# Mutating a nanobody against a periplasmic mercury ion-binding protein

Our target is the periplasmic mercury ion-binding protein from Alphaproteobacteria.

Here is its sequence: MRHTLLSSAVCLAAFASAAFAEERTVEIGVSELTCPSCSFIVASSMRGVPSVEIDGFVDGPEYGQGVYSVTFDDAKTTAEGIIEAVMANGYPAKILPDTAS

And here is the starting nanobody, numbered sequentially along the chain: EVQLVESGGGLVQPGRSLTLSCAASGSISDNYVDGWYRQAPGKQRELVAAIFRGDTFYADSVKGRFTISRDNAKNSIYLQMNSLRPEDTALYYCARTDARYGHYYYWGQGTQVTVSS

Backbone model:
Amino acid sequence: MRHTLLSSAVCLAAFASAAFAEERTVEIGVSELTCPSCSFIVASSMRGVPSVEIDGFVDGPEYGQGVYSVTFDDAKTTAEGIIEAVMANGYPAKILPDTAS
Amino acid sequence: EVQLVESGGGLVQPGRSLTLSCAASGSISDNYVDGWYRQAPGKQRELVAAIFRGDTFYADSVKGRFTISRDNAKNSIYLQMNSLRPEDTALYYCARTDARYGHYYYWGQGTQVTVSS
């Protein structure tokens, strides 16, 4: 009687955990959007920041105001960094609170 | 001090193409936002396309048909207009602004584009 060695096939599962990076979406209020290309200038300033994508834009409650919905990788970029890029071109900007309403 | 001179307009049949050119004078700046605007008779001037630091914008009515580009070595801005339609008939203007002062524009004199059978 020949004894056959039991060969356990252990699959090496290389489970690469995702980094701590998360996509985050924030709303950014911008004012002084009072020229034909102002909203494009602001959008272009935001997109120049690493990982930033603009999901949408709506007019704000007052003339010259707008709200950008932006998504970014929080391992590459902060919301404050986006604000700084917009303000560097002279547009007042702020992060709007998440109201869930 | 910036001067802008447009060229390349004309009369073309629907479905054809034109390339508009805009020669700018003065220094190059990374802060310049360049654009093409158009005004049809009886309408307000509208932004057609813009370019800033390699980022682009197109009006919905021209997306997929028009392409803006910029050659910084020649200080020149271009608008490639494909699949032209009668509603694209307008006086086309090149404009330049400093992004930091986005309400002051340097304008060209305009070049006419007429799309008709």
């Amino acid at each position: 009687m020949r004894h056959t060695l039991l060969s356990s096939a252990v699959c090496l599962a290389a489970f690469a955990s995702a980094a701590f990076a998360e996509e985050r979406t924030v709303e950014i209020g911008v004012s002084e959007l009072t020229c034909p290309s102002c909203s494009f200038i602001v959008a272009s300033s935001m997109r120049g920041v690493p990982s930033v994508e603009i999901d949408g834009f709506v007019d704000g409650p007052e003339y010259g105001q707008g709200v950008y919905s932006v998504t970014f990788d929080d391992a590459k970029t902060t919301a404050e960094g986006i604000i700084e890029a917009v303000m560097a071109n002279g547009y007042p900007a702020k992060i709007l609170p998440d109201t869930a309403s | 001090e910036v001067q802008l001179v447009e060229s390349g307009g004309g009369l073309v049949q629907p479905g054809r193409s034109l390339t508009l050119s805009c020669a700018a004078s003065g220094s190059i700046s990374d802060n310049y936002v360049d654009g093409w605007y158009r005004q049809a008779p009886g309408k307000q001037r509208e932004l057609v396309a813009a370019i800033f630091r390699g980022d682009t914008f197109y009006a919905d009515s021209v997306k997929g048909r028009f392409t803006i580009s910029r050659d910084n070595a020649k200080n020149s801005i271009y608008l490639q207009m494909n699949s032209l339609r009668p509603e694209d008939t307008a006086l086309y203007y090149c404009a330049r602004t400093d992004a930091r002062y986005g309400h002051y524009y340097y304008w060209g004199q305009g070049t006419q584009v007429t799309v008709s059978s």

All the structures and binding effects that follow are computed predictions, not laboratory measurements.

## 1. Y105L

We begin in the nanobody's CDR3 with Y105L, which ranks far worse than the starting design. The tyrosine rests against target C35 and P36 and forms hydrogen bonds with S37, including its backbone. With leucine, the nanobody can no longer be placed reliably. Leucine has neither the ring nor the hydroxyl, and either loss could matter. The starting design remains the running best.

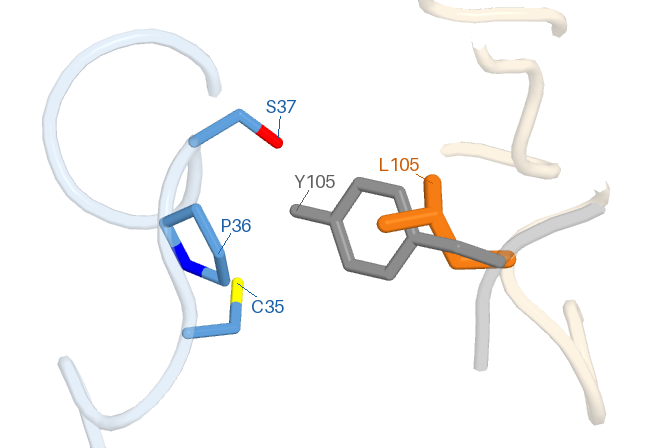
Y105L laid onto the earlier pose, with the old side chain in gray, the new one in orange and target C35, P36 and S37 in blue. Here and below, any dashes link polar atoms that lie close in one sampled model; the text goes by what most predictions agree on, which may be fewer bonds.

## 2. D55V

Over in CDR2, D55V comes out far behind in the prediction. Consider what the aspartate does on the target: it lies against F40 and S44, hydrogen-bonds to S44 and forms a salt bridge with R47. Valine can supply neither polar interaction, a likely reason why this variant's placement is uncertain. We keep the aspartate.

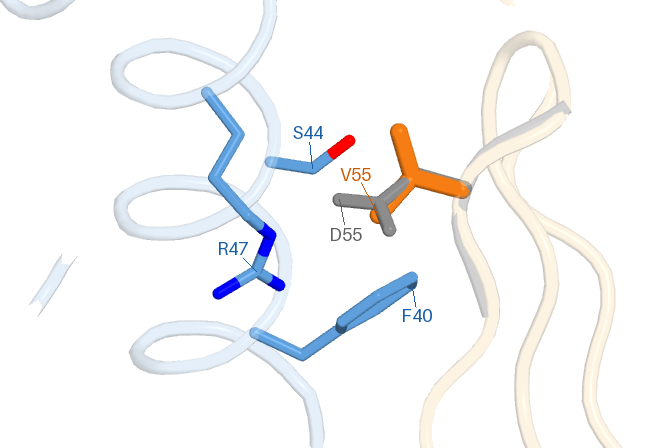
D55V on the earlier pose, beside target F40, S44 and R47.

## 3. I51E

I51E, also in CDR2, ranks about level with the running best. Isoleucine and glutamate both merely graze target F40, which may be why a new charge is tolerated. Elsewhere, nanobody H103 picks up a contact with target C38, to no evident benefit. The mutation is not carried forward.

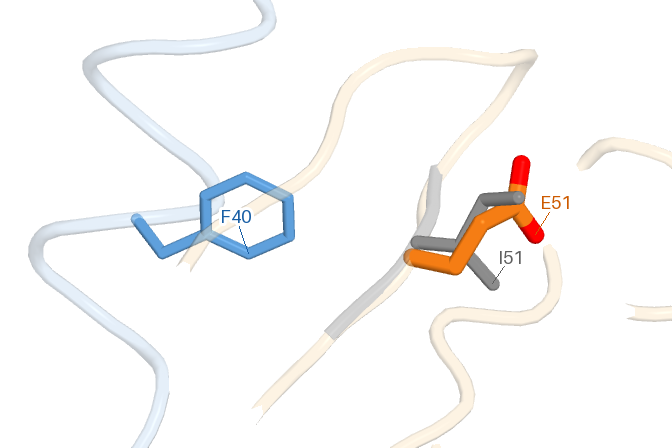
I51E next to target F40.

## 4. R100Y

Back in CDR3, the R100Y variant ranks far worse. The arginine only brushes target A88 and N89, yet with tyrosine there is no dependable model of the complex. Those faint contacts don't account for so large a drop. Arginine stays.

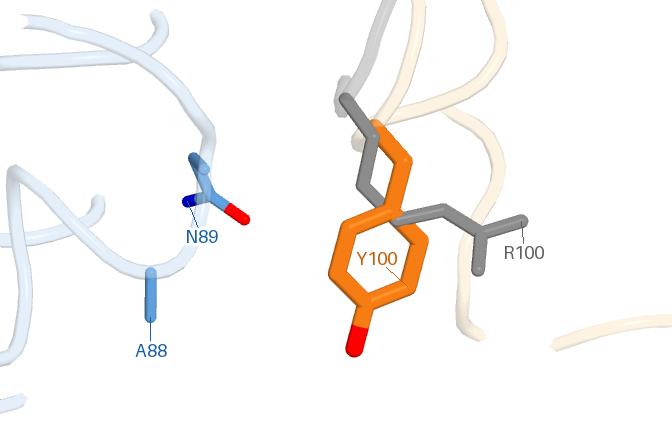
R100Y placed on the earlier pose, near target A88 and N89.

## 5. G102A

G102A adds a methyl group to CDR3 and leaves the ranking essentially unchanged. Like the glycine, the alanine skims target C35, C38, I41 and Y91. There seems to be room for the methyl, but it finds no firmer contact, so we continue with the starting design.

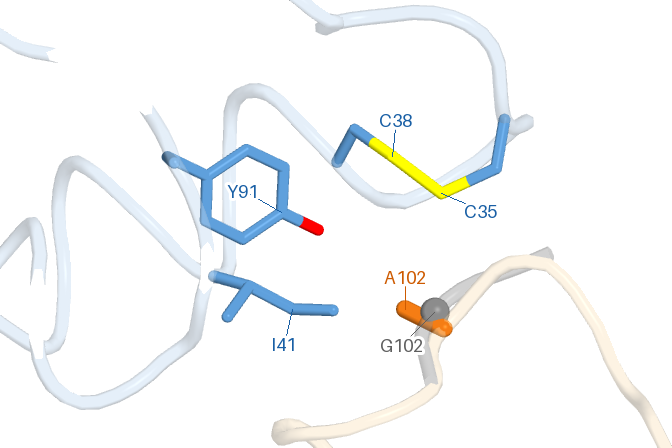
G102A with target C35, C38, I41 and Y91.

## 6. A99P

Now take A99P, in the same loop. It comes out ahead in the prediction. Where alanine hardly reaches target I41, N89 and Y91, proline settles against I41 and N89. Proline also restricts the backbone, so it may help by shaping the loop as well as by filling space. Nanobody Y105 loses its hydrogen bond to the backbone of target S37, apparently an affordable cost. This variant becomes the running best.

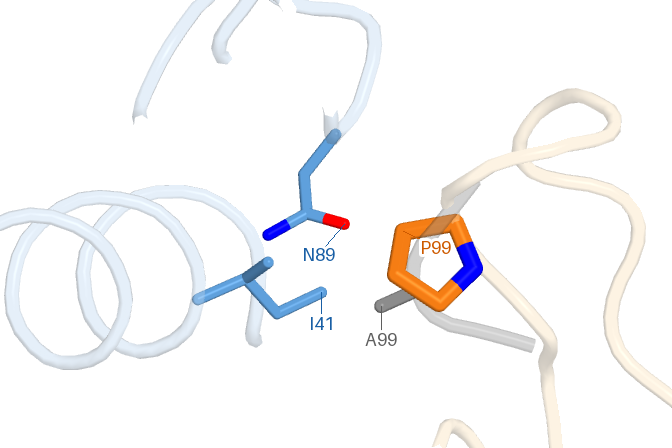
A99P beside target I41 and N89.

## 7. R100F+Y101P+G102N

Changing three consecutive CDR3 residues, R100F+Y101P+G102N, puts the design far behind the running best. Beforehand, R100 lightly touches target A88 and N89, while Y101 and G102 have no lasting contact with the target. Afterward, the pose is too uncertain to read. We can't assign the damage to any one mutation from this result, and the set is dropped.

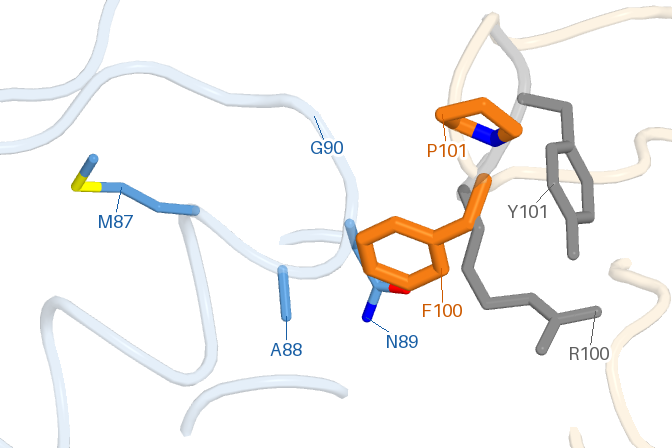
R100F+Y101P overlaid on the earlier pose, with target M87, A88, N89 and G90.

## 8. R100F

What about R100F alone? It ranks worse, though less severely than the triple mutation. Phenylalanine grazes target A88 and N89 just as arginine does, so the contacts offer no explanation. Perhaps this position at the edge of the interface suits a charged, flexible side chain better than an aromatic ring. The running best keeps R100.

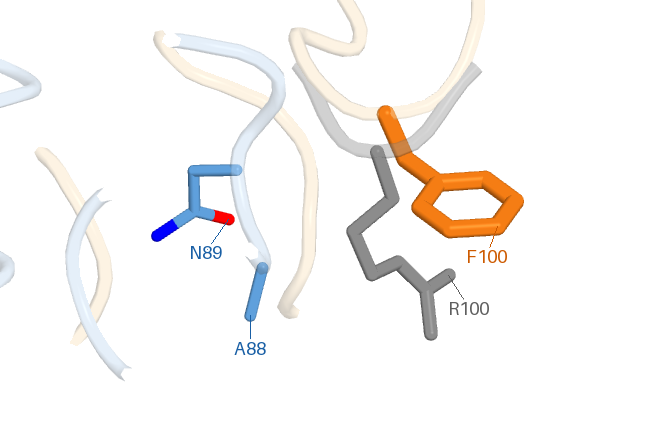
R100F near target A88 and N89.

## 9. Y104P

Further along CDR3, Y104P comes out behind. Neither tyrosine nor proline holds a contact with the target here, but next door, nanobody Y105 loses its hydrogen bond to target S37. That suggests an indirect effect, with proline altering the backbone and shifting its neighbor. We set this variant aside.

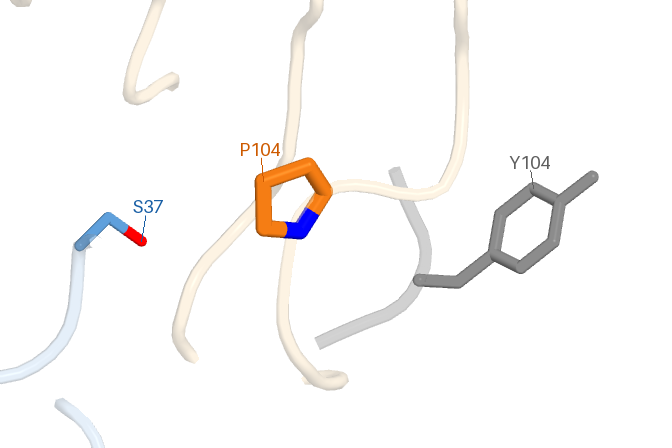
Y104P and target S37, with the old nanobody laid onto the new pose.

## 10. R100G

R100G removes this CDR3 side chain altogether, and the design ranks worse. A faint contact with target N89 survives, while the one with A88 disappears. Since glycine, phenylalanine and tyrosine all fall behind, ring bulk can't be the whole story. Arginine may contribute through its charge or its influence on the loop, and we retain it.

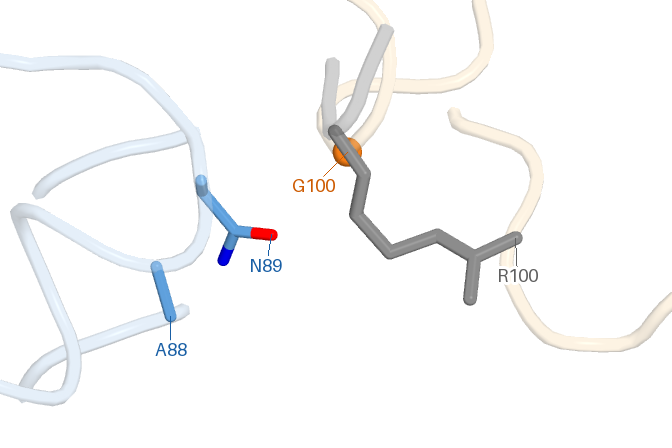
R100G alongside target A88 and N89.

## 11. T97H

At the base of CDR3, T97H makes no real difference to the ranking. Threonine has no consistent contact with the target, and the longer histidine only just reaches S37 and I41. So light a touch seems to add little. The running best still carries only A99P.

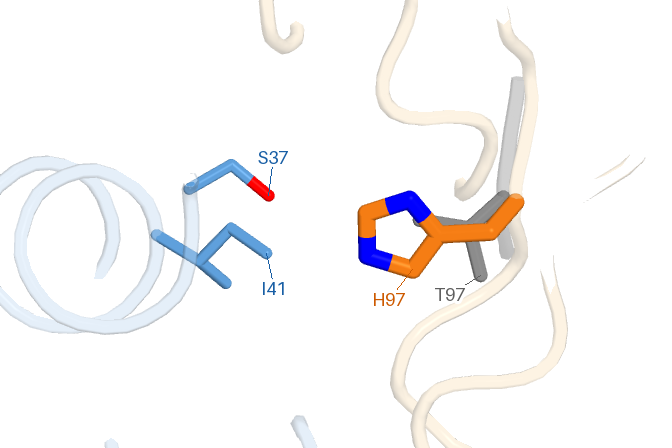
T97H with target S37 and I41.

## 12. F57Y

In CDR2, F57Y comes out roughly even with the running best. Either ring lies against target F40, and the added hydroxyl finds no hydrogen-bonding partner on the target. Preserved aromatic packing probably explains the tie. We stay with phenylalanine.

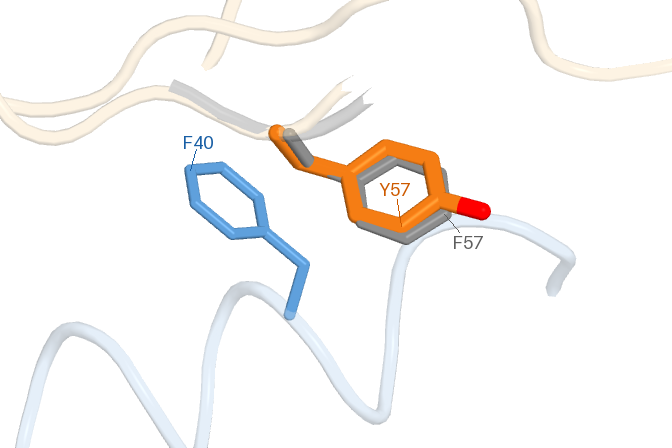
F57Y beside target F40.

## 13. Y101P+G102N+Y104P

Next is Y101P+G102N+Y104P, all in CDR3, and this variant ranks better. None of the old residues has a stable contact with the target. Now P101 nestles against target E32, G90 and Y91, and N102, whose amide suits an acidic partner, hydrogen-bonds to E32. P104 still makes no lasting contact.

The neighbors adjust too. Nanobody P99 gains a backbone hydrogen bond to target Y91, and nanobody Y105 gains packing against target P36 and a hydrogen bond to the S37 backbone. In exchange, nanobody L47, P99 and H103 lose their packing against target P36, I41 and Y91, respectively.

Recall that Y104P falls behind alone, and the other two mutations fall far behind alongside R100F. Together, they may favor a loop shape that reaches the target's own loops, but we can't credit any one of them. All three join A99P in the running best.

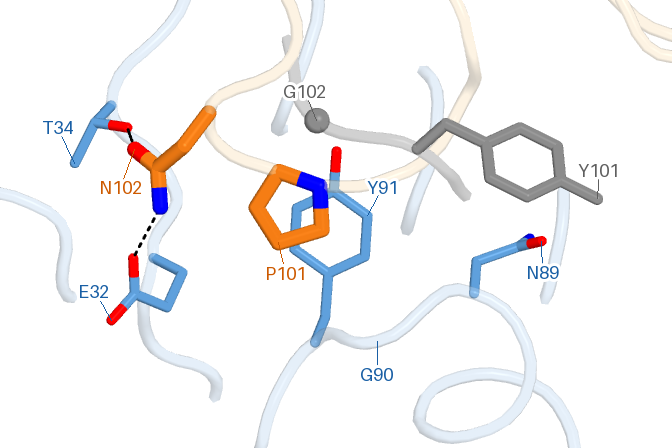
Y101P+G102N with target E32, T34, N89, G90 and Y91, the old nanobody overlaid on the new pose.

## 14. F52H+D55W+T56I

Returning to CDR2, F52H+D55W+T56I ranks far worse. In the running best, F52 sits against target F40, I41 and S44, D55 bonds to target S44 and R47, and T56 just brushes F40. The variant has no trustworthy pose. Histidine is more polar than phenylalanine, and tryptophan replaces a small acid with a bulky ring that can't form the salt bridge. Losing the aspartate is a plausible cause, given D55V, though the effects aren't separated here. None of these mutations is kept.

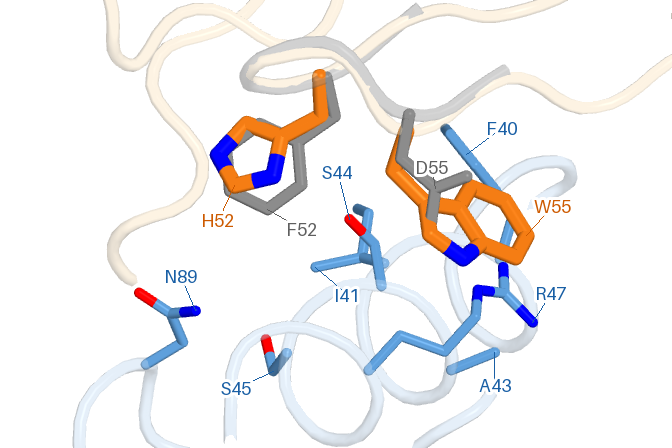
F52H+D55W on the earlier pose, with target residues including F40, I41, S44 and R47.

## 15. R100F

R100F now returns in the altered CDR3, where it comes out far behind in the prediction. By this stage the arginine is packed against target N89, and with phenylalanine the complex can't be modelled with confidence. The penalty is larger than in variant 8, possibly because arginine is now more closely engaged. The running best is unchanged.

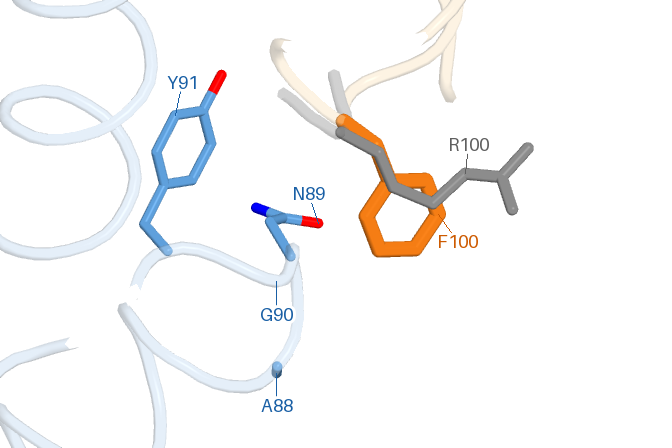
R100F laid onto the earlier pose, near target A88, N89, G90 and Y91.

## 16. T97H

We also revisit T97H at the base of CDR3, and this time it ranks better. Threonine grazes target S37, whereas histidine, with its longer reach and ring nitrogens, forms a hydrogen bond to it. Nanobody L47 regains its packing against target P36, while nanobody Y105 gives up its own P36 packing and its bond to the S37 backbone. The same mutation is neutral in variant 11, so the intervening loop mutations probably position the histidine to bond. We carry it forward.

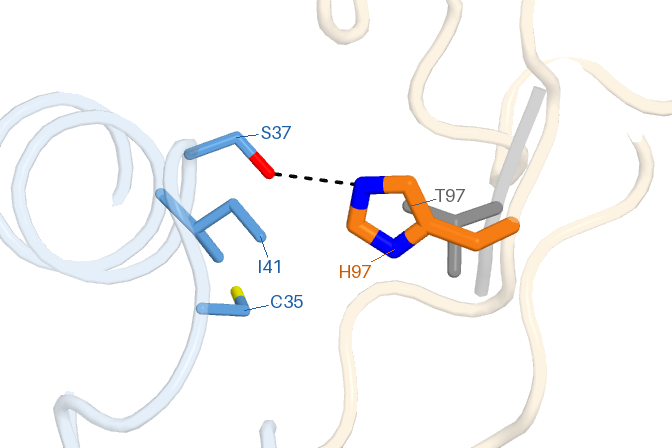
T97H with target C35, S37 and I41.

## What this target wants from a binder

The best design overall carries T97H+A99P+Y101P+G102N+Y104P, and it ranks far better than the start, with a confidently predicted interface.

Here is its sequence: EVQLVESGGGLVQPGRSLTLSCAASGSISDNYVDGWYRQAPGKQRELVAAIFRGDTFYADSVKGRFTISRDNAKNSIYLQMNSLRPEDTALYYCARHDPRPNHPYYWGQGTQVTVSS

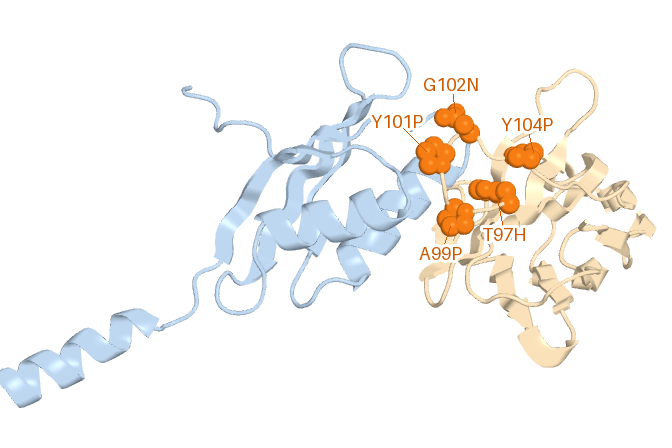
The whole final complex, with the target in pale blue, the nanobody in pale orange and side chains that differ from the start as orange spheres.

So what do the predictions favor? Over the target's helical F40 and I41, they favor hydrophobic cover, supplied by nanobody V33, A50, F52 and an aromatic ring at 57, either phenylalanine or tyrosine. Beside that patch, they favor aspartate at 55, paired with target S44 and R47.

Around target C35, P36 and S37, the preference is for packing combined with hydrogen bonds. Nanobody framework residues Y37 and L47 provide packing, H97 and Y105 bond to S37, and Y105 also covers C35.

Toward target N89 and the nearby loops, the favored CDR3 is rich in proline. P99 meets target I41, N89 and Y91, R100 lies against N89, P101 covers E32, G90 and Y91, and the polar N102 bonds to E32 and T34.

The predictions argue against trading nanobody D55 or Y105 for an aliphatic side chain, or R100 for an aromatic residue or glycine. They also favor treating CDR3 as a unit: P104 comes out ahead only in company with P101 and N102, and H97 only once those three are in place.